User: The target is a bacterial polymerase beta nucleotidyltransferase domain-containing protein.

Target sequence: MDFGLKEFDLSYIIKKVSEFNEIEKAVIFGSRAKGNYKAGSDIDIAIMGDKVNFDVMSKLHSLLEDRGPLPYLFDIIDYTHLNHDELKAHIDRVGKVIYEKTVSNEKE

Starting nanobody, numbered sequentially along the chain: EVQLVESGGGLVQPGGSLRLSCAASGFTRRIFLMAWFRQAPGKEREFVAESIRGFGARYGASVVGRFTMSRDDSKNTVYLQMNSLRAEDTAVYYCAAATRIYTPDGPYYWGQGTLVTVSS

The structures and binding effects here are model predictions, so experiments might show something different.

In the first round, is R58L a predicted upgrade?

Reply: No, more of a sidegrade. The binder's Arg58, in CDR2, packs against the target's Asn83 and His84 and hydrogen-bonds to the Asn83 backbone. Leucine rests against His90 instead, which may compensate.

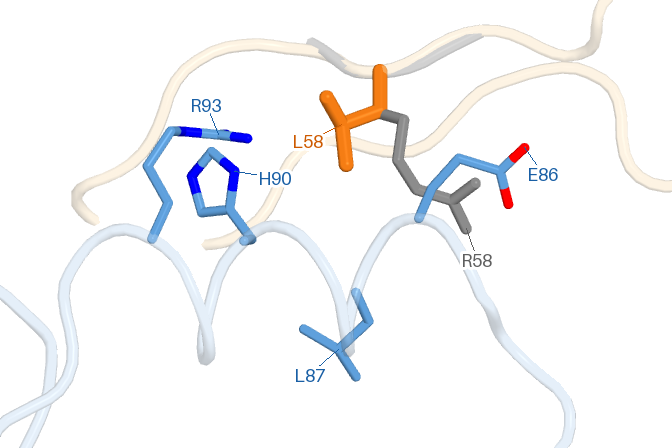
R58L near target Glu86, Leu87 and His90, with the old binder overlaid on the new pose, the old side chain gray, the new orange and target residues blue. In every panel, a dashed line is a polar contact in that particular model; the description keeps to bonds found in a majority of the models.

User: Pick the right word for the P107D variant's predicted binding: stronger or weaker?

Reply: Neither; about equal. Pro107 in CDR3 leans on the target's Phe54. Aspartate only grazes that ring, but the binder's Asp105 now packs against Phe54 and hydrogen-bonds to its backbone, perhaps offsetting the loss.

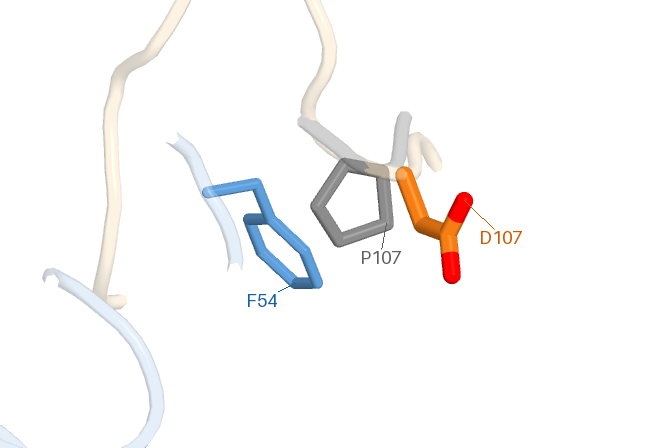
P107D beside target Phe54.

User: Would the R58Y variant be a stronger or a weaker candidate for binding, as modelled?

Reply: Neither; it seems equivalent in the model. Tyrosine loses arginine's contacts with the target's Asn83 but still lies against His84, which gains a hydrogen bond from the binder's Glu50. The starting sequence remains the parent.

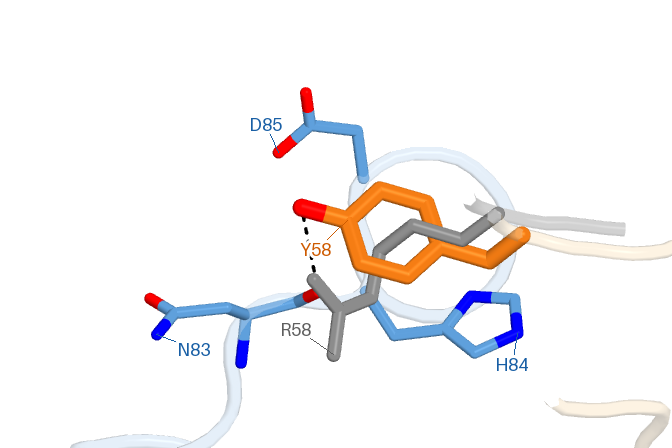
R58Y with target Asn83, His84 and Asp85.

User: Is the interaction likely to be reinforced by T103L?

Reply: No, it is predicted to be badly undermined. Thr103 in CDR3 fits against the target's Phe54 and Asp78, hydrogen-bonding to the latter. Leucine is bulkier and has no hydroxyl. Either could matter, but the variant has no reliable pose to inspect.

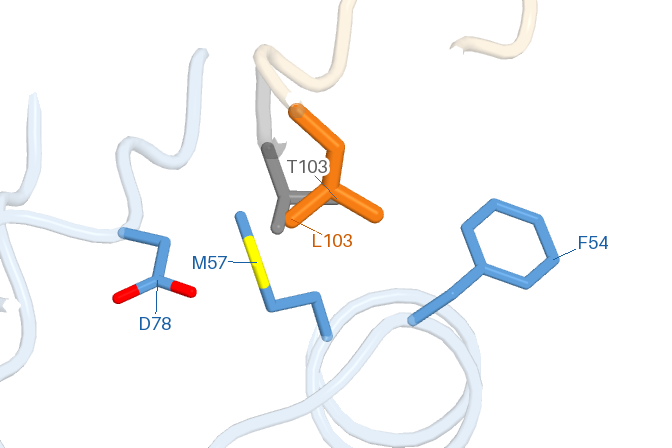
T103L with target Phe54, Met57 and Asp78.

User: Hypothetically, would F55A, R100K and T103L together make predicted binding worse or better?

Reply: Far worse, by prediction, with no dependable placement on the target. In the parent, CDR2's Phe55 covers the target's Glu86, Leu87 and His90, while CDR3's Arg100 lies against His61 and pairs backbones with Ile76. T103L is very damaging alone, so the other mutations cannot be judged.

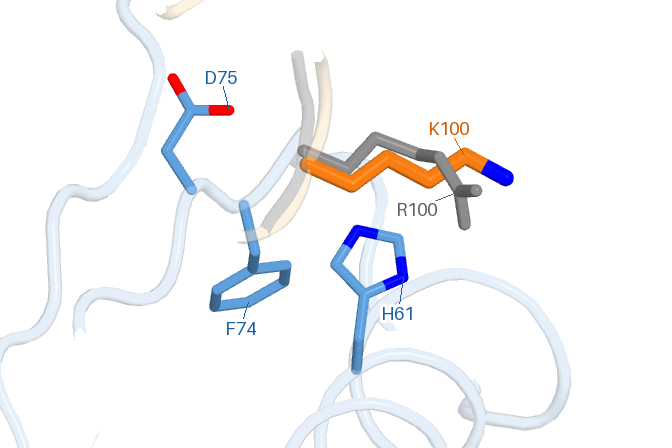
R100K with target His61, Phe74 and Asp75.

User: Is the I52F variant predicted to bind less well than the parent sequence?

Reply: No; it is predicted to bind better. Ile52 in CDR2 touches the target's His84 and Leu87. Phenylalanine keeps both and reaches Leu82, probably filling this largely hydrophobic patch more completely. The binder's Arg100 also gains a backbone hydrogen bond to Asp75. I52F joins the parent sequence.

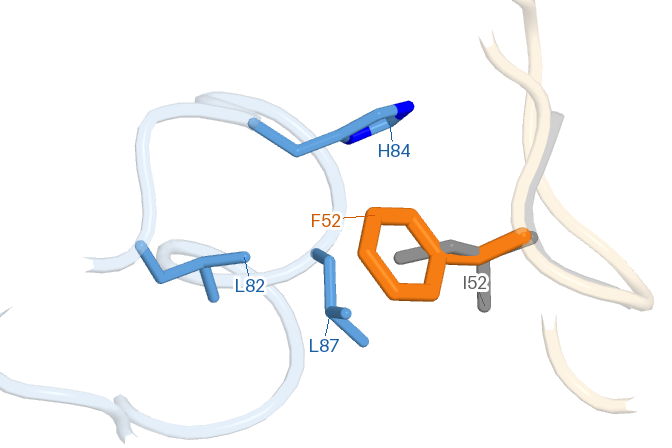
I52F with target Leu82, His84 and Leu87.

User: Is P104K an upgrade in the predictions?

Reply: No, a sidegrade. Proline and lysine at this CDR3 position both pack against the target's His81, and the added charge finds no salt-bridge partner.

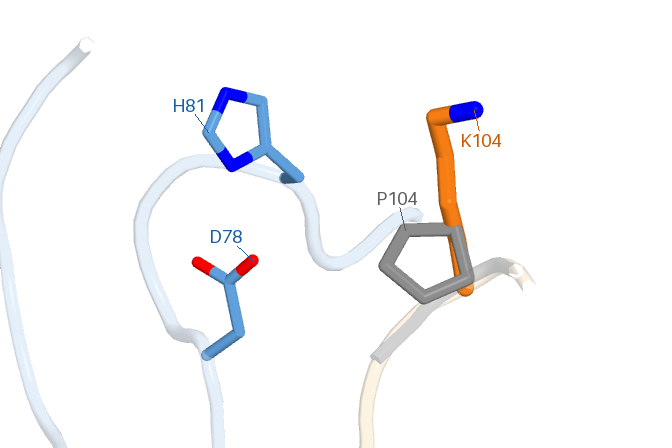
P104K with target Asp78 and His81.

User: Which word fits the R58G variant's expected binding: stronger or weaker?

Reply: Weaker. Glycine gives up arginine's packing on the target's Asn83 and His84, and the binder's Phe55 loses touch with Glu86. Contacts gained elsewhere, including a salt bridge from the binder's Arg53 to Asp44, apparently fail to compensate.

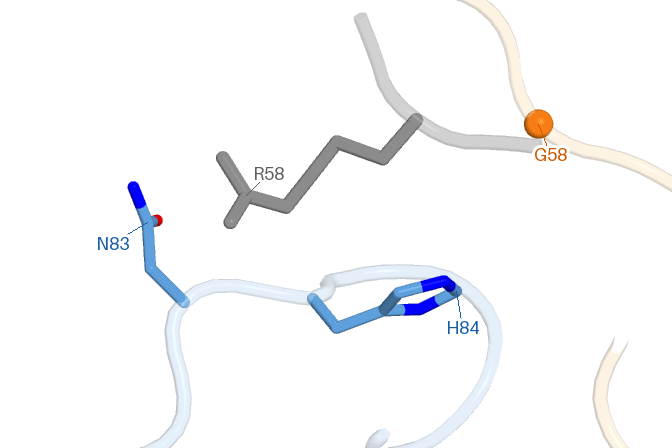
R58G with target Asn83 and His84.

User: Would F32L make a stronger or a weaker candidate?

Reply: Neither; the predictions look equivalent. Phe32 in CDR1 rests on the target's Ile77, whereas the smaller leucine just brushes Asp75 and Ile76. The ring's contact appears dispensable.

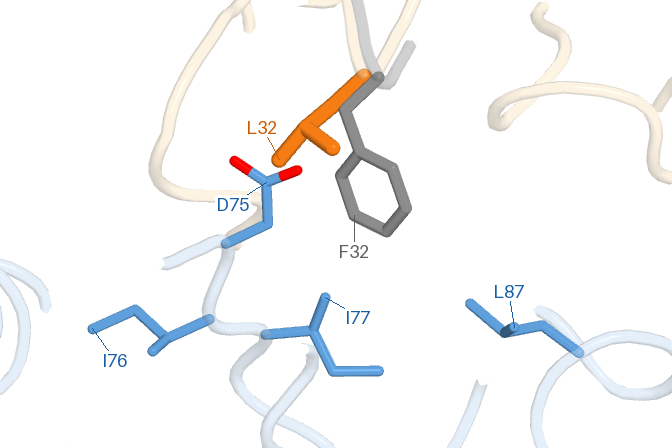
F32L with target Asp75, Ile76 and Ile77.

User: Is I101W likely to reinforce the interaction?

Reply: No, the model leaves it about as is. Ile101 in CDR3 sits among the target's helical Phe54, Met57, Ser58 and His61 and the strand residue Ile76. Tryptophan touches the same set, so the pocket seems to accept extra bulk without rewarding it.

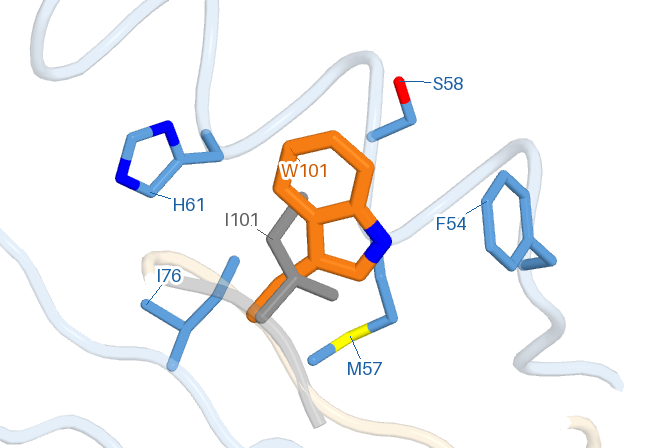
I101W among target Phe54, Met57, Ser58, His61 and Ile76.

User: Hypothetically, would I101F make this binder worse or better?

Reply: Better, according to the prediction. Phenylalanine meets the same target residues as isoleucine and tryptophan, so those contacts alone don't explain it. A single flat ring may fit best, and the neighbouring Arg100 gains a salt bridge to the target's Glu65. The parent sequence now carries I52F and I101F.

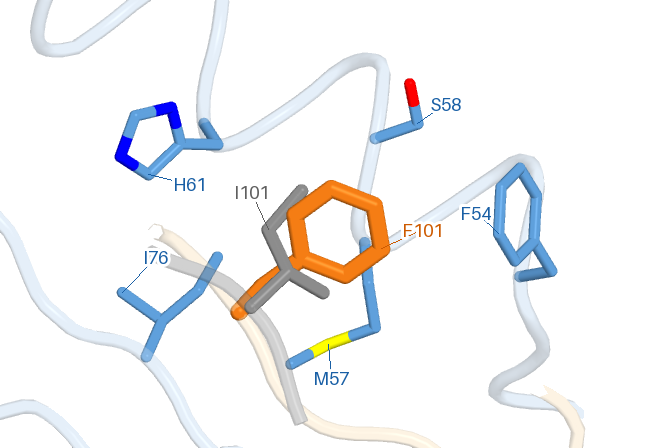
I101F among target Phe54, Met57, Ser58, His61 and Ile76.

User: Would the F32R variant be expected to bind less well than the parent sequence?

Reply: Yes, weaker binding is predicted. In this parent, Phe32 lies against the target's Asp75. Arginine forms salt bridges with Asp44 and Asp75, but the binder's Arg29 loses its own bridge to Asp75. The arginines may be competing for that carboxylate.

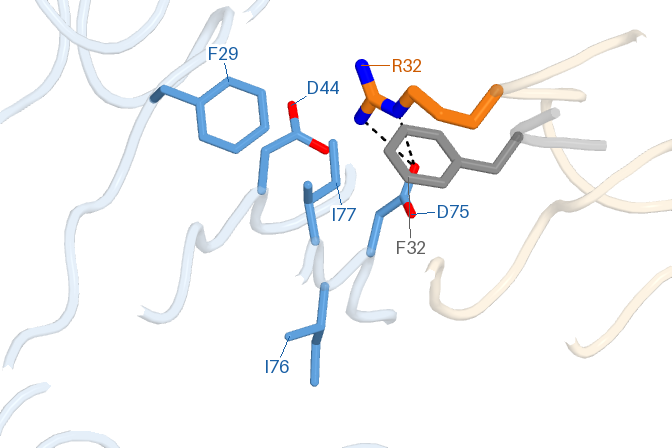
F32R with target Phe29, Asp44, Asp75 and Ile77.

User: Is R58K a predicted upgrade?

Reply: No, a downgrade. Lysine keeps the charge and hydrogen-bonds to the target's Asn83, but loses the packing on Asn83 and His84. Leucine and tyrosine, tolerated in the earlier parent, each pack against a histidine, while glycine and lysine do not. Packing therefore seems more important here than charge.

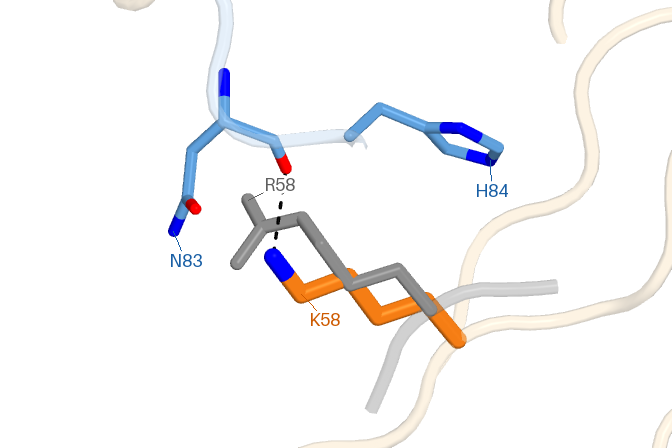
R58K with target Asn83 and His84.

User: Stronger or weaker: what is the prediction for F55Y?

Reply: Weaker. Tyrosine stays against the target's Leu87 and His90 and hydrogen-bonds to His90, but loses phenylalanine's contact with Glu86. The binder's Tyr102 also comes off Ile77. Accommodating the hydroxyl may cost more than its bond returns.

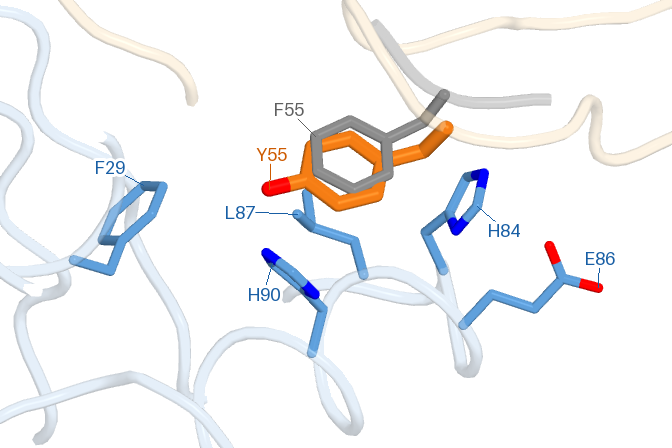
F55Y with target Glu86, Leu87 and His90.

User: Would the T103F variant be a stronger or a weaker candidate?

Reply: Far weaker, it seems from the model. In this parent, Thr103 packs against the target's Met57 and Asp78. Phenylalanine contacts Asn53, Phe54 and Asp78, and the binder's Arg100 loses its bridge to Glu65. Since leucine also fares badly, bulk here probably disturbs how CDR3 sits.

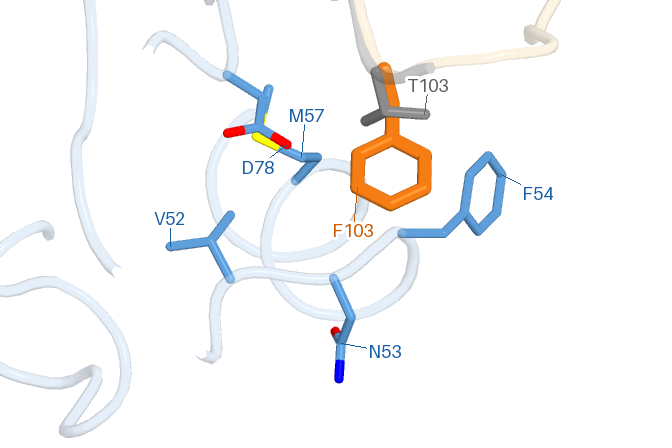
T103F with target Asn53, Phe54, Met57 and Asp78.

User: Are F52G, G56S and F101G together likely to reinforce the interaction?

Reply: No, they are expected to undermine it severely, and no trustworthy pose emerges. The glycines remove the rings that occupy the target's Leu82 patch and Phe54 pocket. Serine replaces CDR2's Gly56, whose backbone hydrogen-bonds to His84 and Glu86. Lost packing is a plausible cause, though no mutation is isolated.

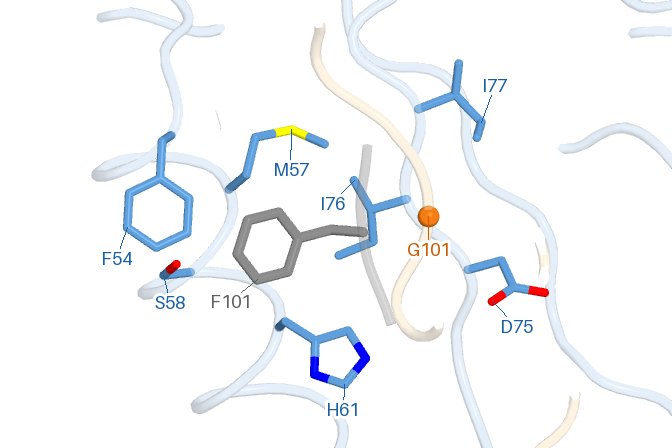
F101G among target Phe54, Met57, His61 and Ile76.

User: Hypothetically, would R29K, G56Y and Y108F together make modelled binding worse or better?

Reply: Far worse, the model suggests. In CDR1, Lys29 keeps arginine's salt bridge to the target's Glu65 but loses Asp75 and the hydrogen bond to Phe74's backbone. The binder's Arg100 loses Glu65 too. Tyr56 retains glycine's backbone bonds and adds packing on Glu86, while CDR3 position 108 has no lasting contact either way. The thinner charge network may be responsible, but the mutations cannot be separated.

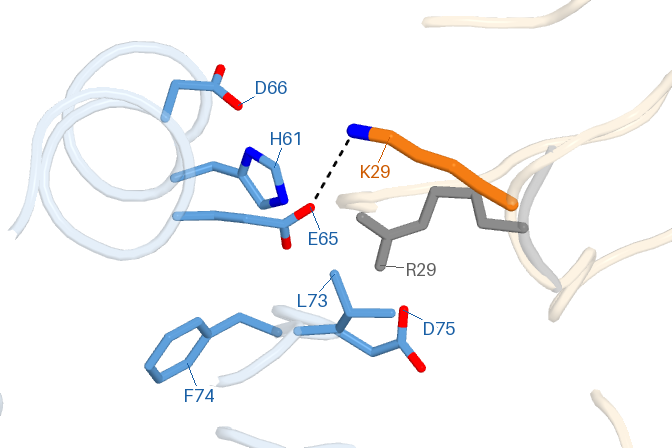
R29K with target Glu65, Phe74 and Asp75.

User: With F32R, A98I and D105N together, is the variant predicted to bind less well than the parent sequence?

Reply: No; better binding is expected, and this becomes the parent sequence. Arg32 again bridges to the target's Asp44 and Asp75 at the expense of the binder's Arg29, but now also packs against Phe29 and Ile77. In CDR3, position 98 has no stable target contact before or after, and Asn105 only skims Phe54, where aspartate had no lasting contact.

F32R alone is predicted to hurt this same parent, so one or both companions make the difference. Ile98 might support the loop, or removing Asp105's charge might suit the acidic surface.

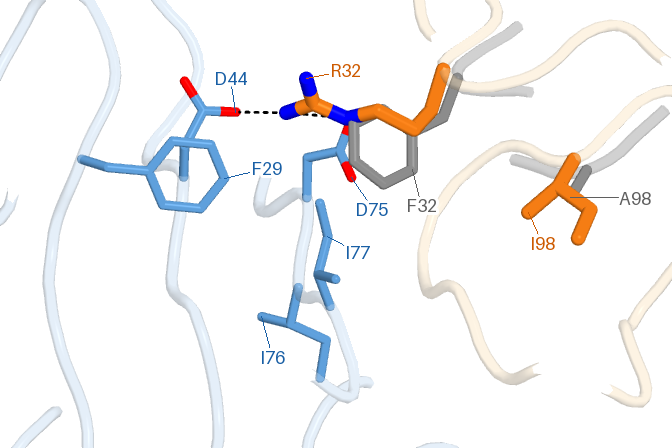
F32R and A98I, with target Phe29, Asp44, Asp75 and Ile77.

User: Which design is best overall?

Reply: That last one, carrying F32R, I52F, A98I, I101F and D105N. It is predicted to bind far better than the start, with a confidently modelled interface.

Final sequence: EVQLVESGGGLVQPGGSLRLSCAASGFTRRIRLMAWFRQAPGKEREFVAESFRGFGARYGASVVGRFTMSRDDSKNTVYLQMNSLRAEDTAVYYCAAITRFYTPNGPYYWGQGTLVTVSS

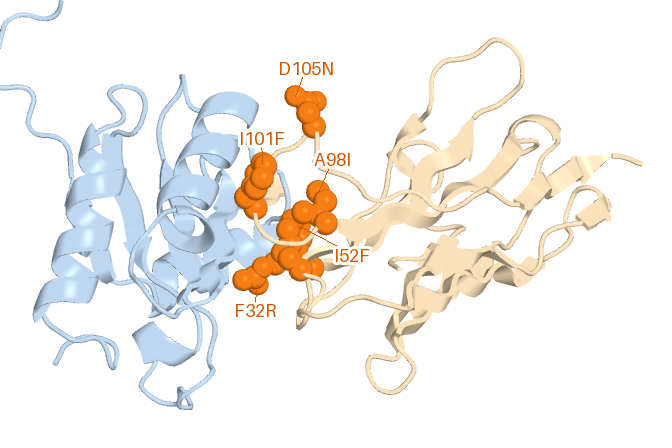
The final complex, with the target pale blue, the binder pale orange and side chains that differ from the start as orange spheres.

User: What does this target want from a binder?

Reply: The predictions favor phenylalanine at three binder positions: 101 in the pocket around the target's Phe54, Met57 and His61, 52 against Leu82, His84 and Leu87, and 55 over Glu86, Leu87 and His90. The binder's Arg100 and Tyr102 pair backbones with the target strand at Ile76 and Asp78, while Gly56 bonds to His84 and Glu86.

Arginines at binder positions 29, 30, 32 and 100 meet the target's acidic Asp42, Asp44, Glu65, Asp66 and Asp75, although Arg32 is favored only alongside the mutations at 98 and 105. Position 58 seems to need a side chain that packs against the target, and 103 a compact one such as threonine, while 104 and 107 tolerate the substitutions tried.

The predictions argue against bulk at 103, glycine or lysine at 58, tyrosine at 55, and assuming that an extra hydrogen bond or salt bridge will pay for the contacts it displaces.